User: The target is a helix-turn-helix domain-containing protein from Alicyclobacillaceae.

Target sequence: MTDELLDFKQAAEFLRVSDKVLMKLLQEENVPARKIGNQWRFSKQALINWIAEGNSRDYTKKMRDDT

Starting antibody Fv, with heavy (HC) and light (LC) chains each numbered sequentially: VH: QVQLQESGPGLVKPSETLSVTCTVSGGSIIGRNEYWGWIRQPPGKGLEWIGSIFLFGDAYYNPSLKSRVTISVDTSKNQFSLKLSSVTAADTAVYYCARIRLVVVMTSKVEITYILDHWGQGTLVTVSS VL: DIQMTQSPSTLSASVGDSVTITCRASQSVSEYLAWYQQKPGKAPKLLIYKASNLHSGVPSRFSGSGSGTEFTLTISSLQPDDFATYYCQQDYGSPWTFGQGTKLEIK

Predicted starting complex, target first:
């Protein structure tokens, strides 16, 4: 199955943040996204992975330091 | 393990500004999917959410307190702070800081929820003449 | 604001009992409800999130269910460590709100 693509409004709804917060995350390049034409597109799977990496940050840092 | 510790004045006079600082240790305040929040509990009473802030986003405040509250972040000290202006005796409470995390819940569909998974020990602030 | 009302306000039980605490929301919060445990002089501790998901390290004798406006926390085979105050909390709408608490006391 292909990954689900979300537009800006759908991504804000999925993350349960305001449009203002999502725009701030985009400006700081702190959320996975691509701009296609004048519109933002978000991979739902990339957003899920982004959340999961944040939740396991301490373990990820330890593994990175060990290798 | 992330640990949070509140530091506050203990006693504040009415009409002044209450200020409490949360120091984060064992992890960075800079996070991808984390918010930092303040919750208070008047003695013998229940819990009230004050507000939260995402490092690069806007703060969200309880509308009942919005005109009097500011939450700020100091990344160089790994701290976030609460200021509550024009205090009265009703603002006497234990003030808790907490980490708010986005968590993915996998069921028949994929959903997200927010959890307060780490709390500080709390600091009592008394508003008295 | 979404008001969260817990019942009962106080519950007496013995070690080994099973108990149920109810949380009612003034409007639907879907499944966006969490349960916290608080002991005197301590910060709350997360037990359950999104109605029925056990937080890491929480014993399986804790369980949650419900959706919409009615939610329950069930503690089977009560242990001495379980005597505390329990709060429900909704994260569906702003402001996030807590129930008034249910104190679980040893009989």
């Amino acid at each position: 199955m292909t990954d689900e693509l979300l537009d800006f409004k759908q991504a804000a709804e999925f993350l349960r943040v305001s449009d203002k917060v999502l725009m701030k995350l985009l400006q700081e390049e702190n959320v996975p996204a691509r701009k296609i034409g004048n519109q933002w597109r978000f991979s739902k799977q990339a957003l899920i992975n982004w959340i999961a990496e944040g939740n396991s940050r301490d373990y990820t840092k330890k593994m990175r330091d060990d290798t | 393990q992330v640990q949070l510790q509140e530091s506050g004045p203990g006693l504040v006079k009415p009409s002044e500004t209450l200020s409490v600082t949360c120091t984060v240790s064992g992890g960075s305040i800079i996070g991808r999917n984390e918010y930092w929040g303040w919750i208070r509990q008047p003695p013998g009473k229940g819990l009230e959410w004050i507000g939260s802030i995402f490092l690069f986003g806007d703060a969200y405040y309880n509308p009942s307190l919005k005109s009097r509250v500011t939450i700020s972040v100091d990344t160089s000290k790994n701290q976030f702070s609460l200021k509550l202006s024009s205090v009265t005796a009703a603002d006497t409470a234990v003030y808790y800081c907490a980490r708010i995390r986005l968590v993915v819940v996998m069921t028949s569909k994929v959903e997200i929820t927010y959890i307060l998974d780490h709390w500080g020990q709390g600091t009592l602030v008394t508003v008295s003449s | 604001d979404i008001q969260m009302t817990q019942s009962p306000s106080t519950l007496s039980a013995s070690v080994g009992d099973s108990v149920t605490i109810t949380c009612r929301a003034s409007q639907s919060v879907s499944e966006y409800l969490a349960w916290y445990q608080q002991k005197p002089g301590k910060a709350p501790k997360l037990l359950i999130y999104k109605a029925s998901n056990l937080h890491s390290g929480v014993p399986s004798r804790f369980s949650g269910s419900g959706s919409g406006t009615e939610f329950t926390l069930t503690i089977s085979s009560l242990q001495p460590d379980d005597f505390a105050t329990y709060y429900c909390q909704q994260d569906y709408g702003s402001p996030w709100t807590f129930g008034q608490g249910t104190k679980l006391e040893i009989k």

Reply: All the structures and outcomes here are computed predictions, not measurements.

User: What happens with HC p.Tyr35Phe plus HC p.Leu116Ile?

Reply: HC Tyr35, in CDR-H1, grazes the target's Val17 and Val21, while HC Leu116, in CDR-H3, makes no consistent contact. Predicted binding is reduced. The mutant cannot be placed reliably on the target, and either mutation could be responsible.

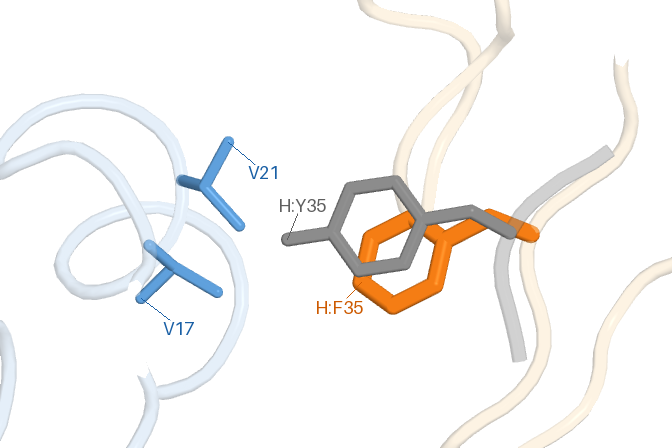
HC p.Tyr35Phe beside target Val17 and Val21, with the old side chain gray, the new one orange and target residues blue. Dashes in these pictures mark polar contacts in a single prediction; a bond that most other predictions lack is treated as absent in the text.

User: What about HC p.Tyr114Leu?

Reply: This CDR-H3 tyrosine hydrogen-bonds to the backbone of target Leu15 and Arg16 and rests against Arg16. The mutation is predicted to weaken binding, and no dependable pose emerges. Leucine has neither a hydroxyl nor a flat ring, so it probably cannot replace those interactions.

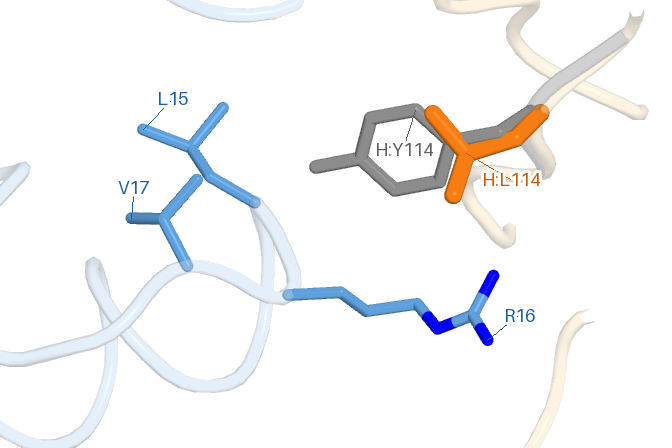
HC p.Tyr114Leu, laid onto the earlier pose, with target Leu15, Arg16 and Val17.

User: And HC p.Tyr60Glu with HC p.Val110Pro?

Reply: HC Tyr60, in CDR-H2, hydrogen-bonds to target Ser18 and lies against Val21. HC Val110, in CDR-H3, sits on target Phe14 and Ile48. Predicted affinity rises, and this mutant becomes the working design.

HC Glu60 keeps a hydrogen bond to target Ser18, and HC Pro110 sits on target Ile48. HC Asn33 gains contact with target Trp50 but loses its hydrogen bond to Asn55, and HC Arg101 loses those to the backbone of target Gly54 and Asn55. Proline may stiffen the loop, though neither mutation can be credited alone.

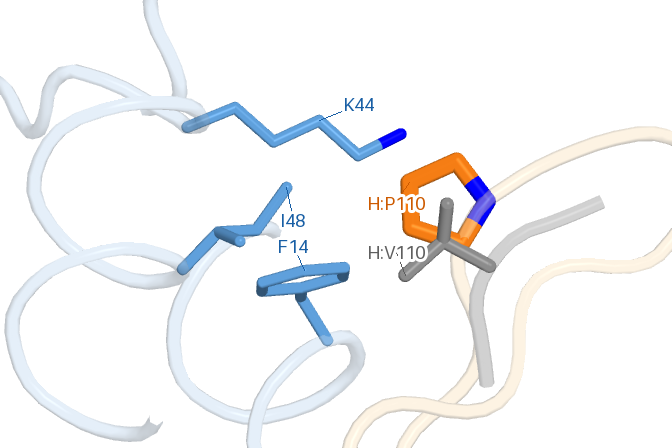
HC p.Val110Pro with target Phe14, Lys44 and Ile48.

User: How does HC p.Arg32Gln fare alongside LC p.Tyr92His?

Reply: In the working design, HC Arg32 of CDR-H1 only brushes target Leu25, Asn30, Trp50 and Arg57, and LC Tyr92 of CDR-L3 brushes target Arg16. Predicted binding is greatly reduced, with no trustworthy pose. Such light contacts do not explain so large a loss.

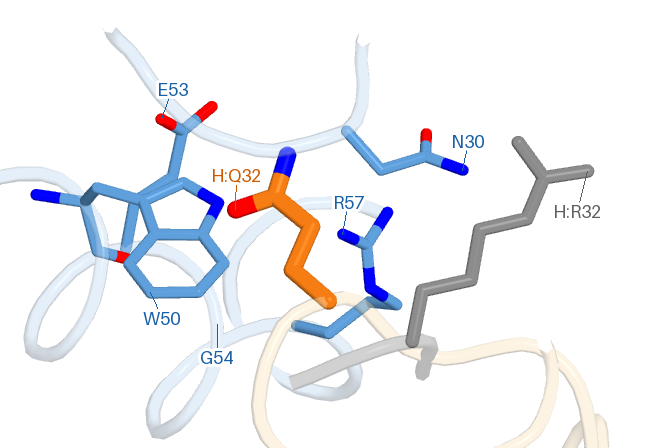
HC p.Arg32Gln with target Asn30, Trp50, Glu53, Gly54 and Arg57.

User: What do HC p.Asn33His and HC p.Ile112Phe do together?

Reply: HC Asn33 lies against target Trp50 and Gly54. HC Ile112, in CDR-H3, nestles among target Phe14, Leu15 and Ile51, and its backbone hydrogen-bonds to Arg16. Predicted affinity falls sharply, and the placement becomes uncertain. Both replacements are bulkier rings, so crowding at either site is plausible.

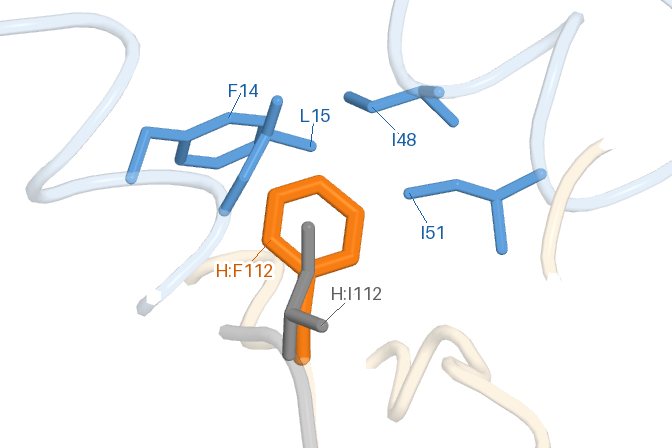
HC p.Ile112Phe, laid onto the earlier pose, with target Phe14, Leu15, Ile48 and Ile51.

User: What does HC p.Tyr35Phe do by itself?

Reply: The tyrosine still just grazes target Val17 and Val21. Replacing it is predicted to weaken binding greatly and leaves no reliable pose. Only a hydroxyl is removed, so that group may help organize the binder's loops; the target contacts alone do not account for the result.

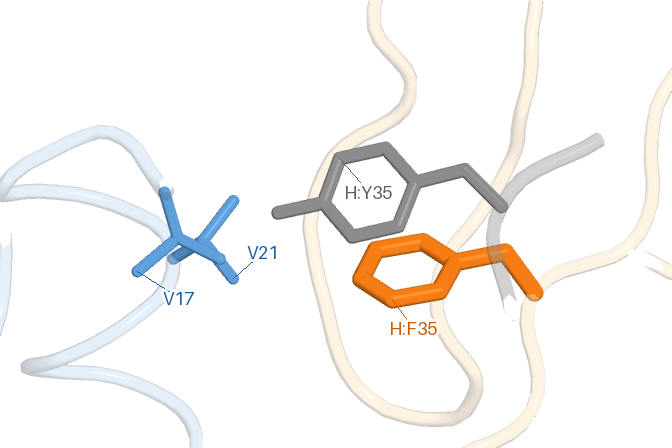
HC p.Tyr35Phe with target Val17 and Val21.

User: How about HC p.Phe56Ser with LC p.Asn53Ile?

Reply: HC Phe56, in CDR-H2, leans on target Glu28 and Asn30, whereas LC Asn53, in CDR-L2, has no regular contact. Predicted binding is reduced, and the complex is no longer modelled with confidence. Losing the ring's broad surface is the likelier cause, but the LC mutation may contribute.

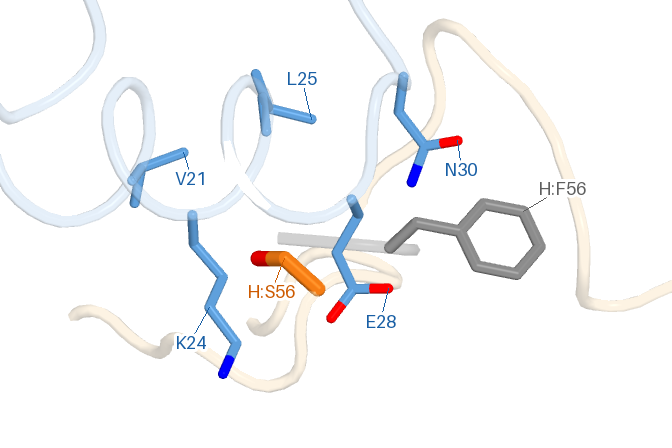
HC p.Phe56Ser with target Val21, Lys24, Leu25, Glu28 and Asn30.

User: What if HC p.Glu60Tyr is combined with HC p.Ile112Leu?

Reply: HC Glu60 hydrogen-bonds to target Ser18, and HC Ile112 occupies the patch formed by target Phe14, Leu15 and Ile51. Predicted affinity falls steeply, with no dependable pose. Restoring the tyrosine may undo part of the earlier gain, or leucine, which branches farther from the backbone, may fit the patch poorly.

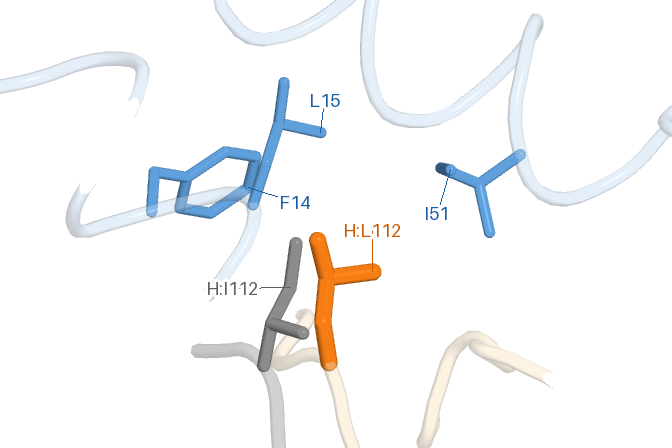
HC p.Ile112Leu with target Phe14, Leu15 and Ile51.

User: And HC p.Arg32Leu alone?

Reply: The arginine makes only glancing contact with target Leu25, Asn30, Trp50 and Arg57. This mutation is predicted to weaken binding, and the pose is uncertain. Leucine, like glutamine, removes the positive charge. That may matter because the arginine forms a salt bridge with target Glu53 in the starting model.

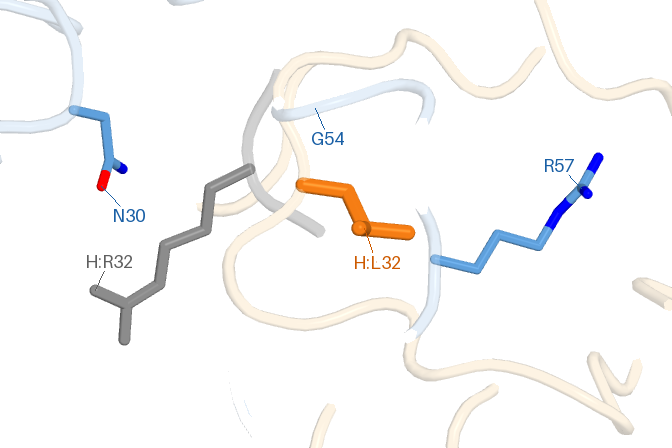
HC p.Arg32Leu with target Asn30, Gly54 and Arg57.

User: What is the effect of HC p.Glu34Ala?

Reply: This CDR-H1 glutamate has no consistent contact with the target. Predicted binding is improved, so the mutation joins the working design. Alanine makes no steady contact either, which suggests an indirect effect, perhaps through loop shape or the removal of a negative charge.

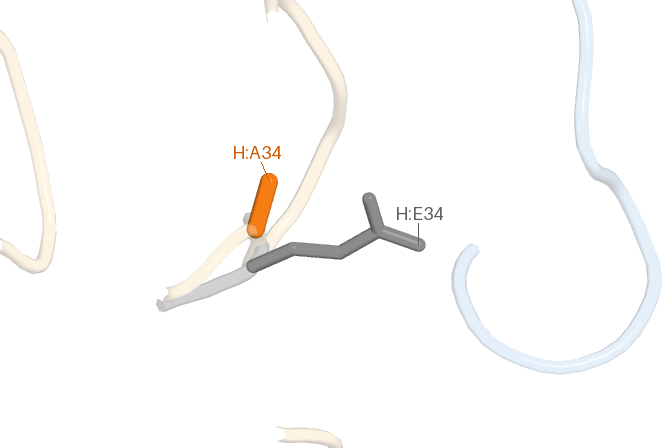
HC p.Glu34Ala, with the old binder laid onto the new pose and no target residue near enough to draw.

User: What about HC p.Ile112Val?

Reply: The isoleucine touches target Phe14, Leu15 and Ile51, with a backbone hydrogen bond to Arg16. The mutation is predicted to strengthen binding and is carried into the working design. Valine keeps all those contacts while being one carbon smaller. The patch seems to prefer a compact, beta-branched side chain, consistent with the losses in the phenylalanine and leucine mutants, though both carry another mutation.

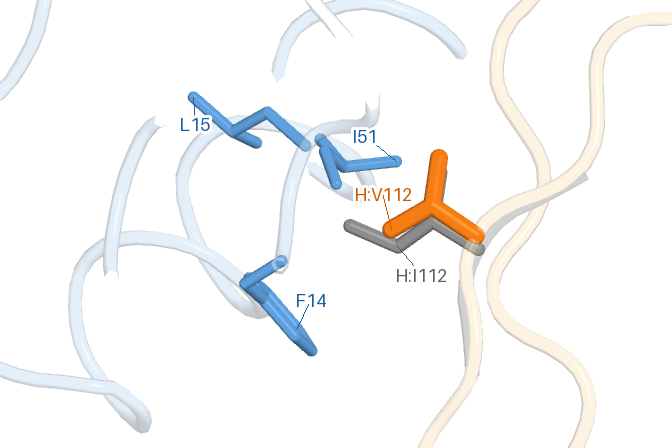
HC p.Ile112Val with target Phe14, Leu15 and Ile51.

User: How do HC p.Tyr35Trp and LC p.Tyr92Thr fare together?

Reply: HC Tyr35 now has no steady target contact, while the backbone of LC Tyr92 hydrogen-bonds to target Arg16. Predicted affinity falls.

HC Trp35 reaches target Val17 and Val21, and HC Asn33 trades target Trp50 for contact with Gly54 and a hydrogen bond to Asn55. However, LC Thr92 only skims target Arg16, and HC Val112 loses its backbone bond to that residue. The looser hold on the arginine probably outweighs the added packing, whichever mutation causes it.

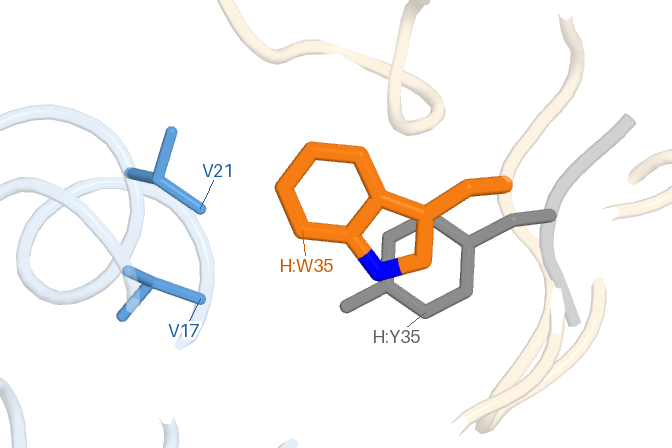
HC p.Tyr35Trp with target Val17 and Val21.

User: And HC p.Asn33Asp with LC p.Tyr92Lys?

Reply: HC Asn33 rests on target Trp50, and LC Tyr92 has its backbone bond to target Arg16. Predicted binding is strongly reduced. The pose shifts, HC Asp33 only brushes target Ile51, Gly54 and Asn55, and HC Arg101 comes away from target Asn55. LC Lys92 keeps the backbone bond. Aspartate may be costly to bury against this helix, or lysine may repel target Arg16.

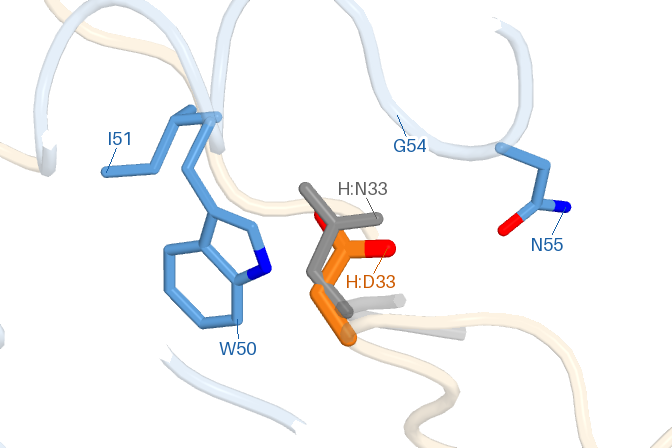
HC p.Asn33Asp with target Trp50, Ile51, Gly54 and Asn55.

User: What does LC p.Val29Ile do?

Reply: This CDR-L1 valine makes no regular contact with the target. Predicted binding is essentially unchanged, and the working design keeps valine. Isoleucine also stays clear of the target, so the extra carbon probably has little to affect.

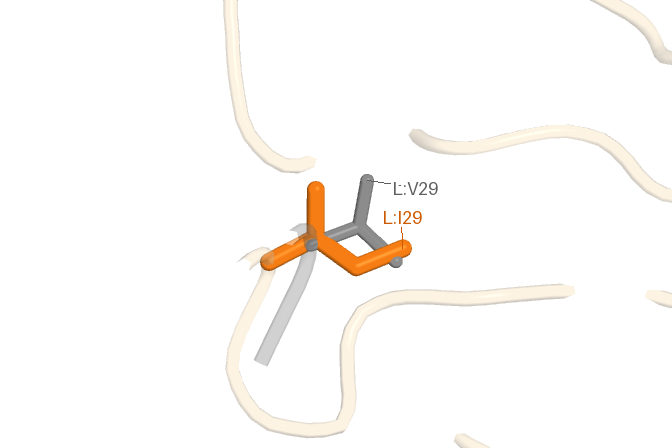
LC p.Val29Ile, with no target residue near enough to draw.

User: And HC p.Ile30Leu?

Reply: This CDR-H1 isoleucine has no consistent target contact. Predicted affinity stays about level, and the mutation is not kept. Leucine makes no steady contact either, and a similar hydrophobic residue appears to be tolerated here.

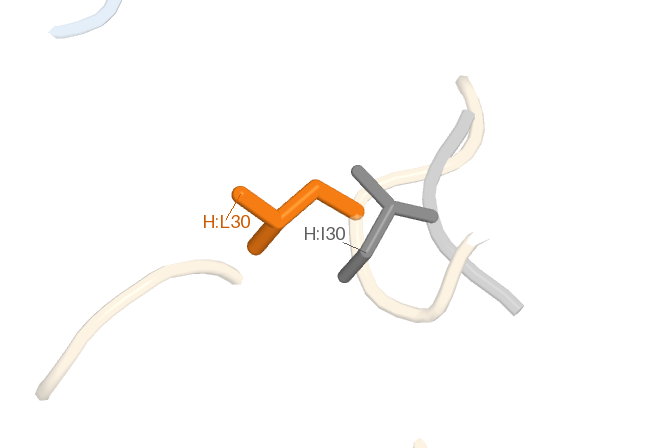
HC p.Ile30Leu, with no target residue near enough to draw.

User: Which design is best overall?

Reply: It is the one carrying HC p.Glu34Ala, p.Tyr60Glu, p.Val110Pro and p.Ile112Val, with the LC unaltered. Its predicted binding is greatly improved over the start, although the modelled interface is only moderately certain.

Final sequence: VH: QVQLQESGPGLVKPSETLSVTCTVSGGSIIGRNAYWGWIRQPPGKGLEWIGSIFLFGDAEYNPSLKSRVTISVDTSKNQFSLKLSSVTAADTAVYYCARIRLVVVMTSKPEVTYILDHWGQGTLVTVSS VL: DIQMTQSPSTLSASVGDSVTITCRASQSVSEYLAWYQQKPGKAPKLLIYKASNLHSGVPSRFSGSGSGTEFTLTISSLQPDDFATYYCQQDYGSPWTFGQGTKLEIK

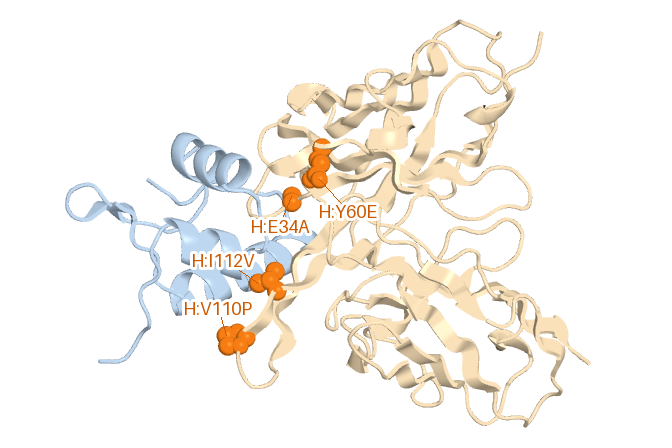
The whole final complex, with the target pale blue, the binder pale orange and the side chains that differ from the start as orange spheres.

User: What does this target want from a binder?

Reply: The predictions favor compact hydrophobic side chains on the target's helical patch of Phe14, Leu15, Ile48 and Ile51. CDR-H3 supplies them through HC Leu102, Val104, Pro110 and Val112, with the clearest evidence for valine at 112.

They also favor polar anchoring at the adjoining turn. Target Arg16 forms a salt bridge with LC Asp91, lies against LC Tyr32, and hydrogen-bonds to the backbones of LC Asp91, LC Tyr92 and HC Val112. HC Tyr114 bonds to the backbone of target Leu15 and is worth keeping.

Around this core, the models place HC Arg32 against target Glu53, HC Arg99 against target Asp58, HC Asn33 on target Trp50 and HC Phe56 on target Glu28. They also favor tyrosine at HC 35 and alanine over glutamate at HC 34, despite little direct contact.

The predictions argue against removing the HC Tyr35 hydroxyl or putting leucine at HC 32 or 114. Less certainly, because the evidence comes from paired mutations, they discourage phenylalanine or leucine at HC 112, shrinking HC Phe56, and replacing HC Asn33 or LC Tyr92.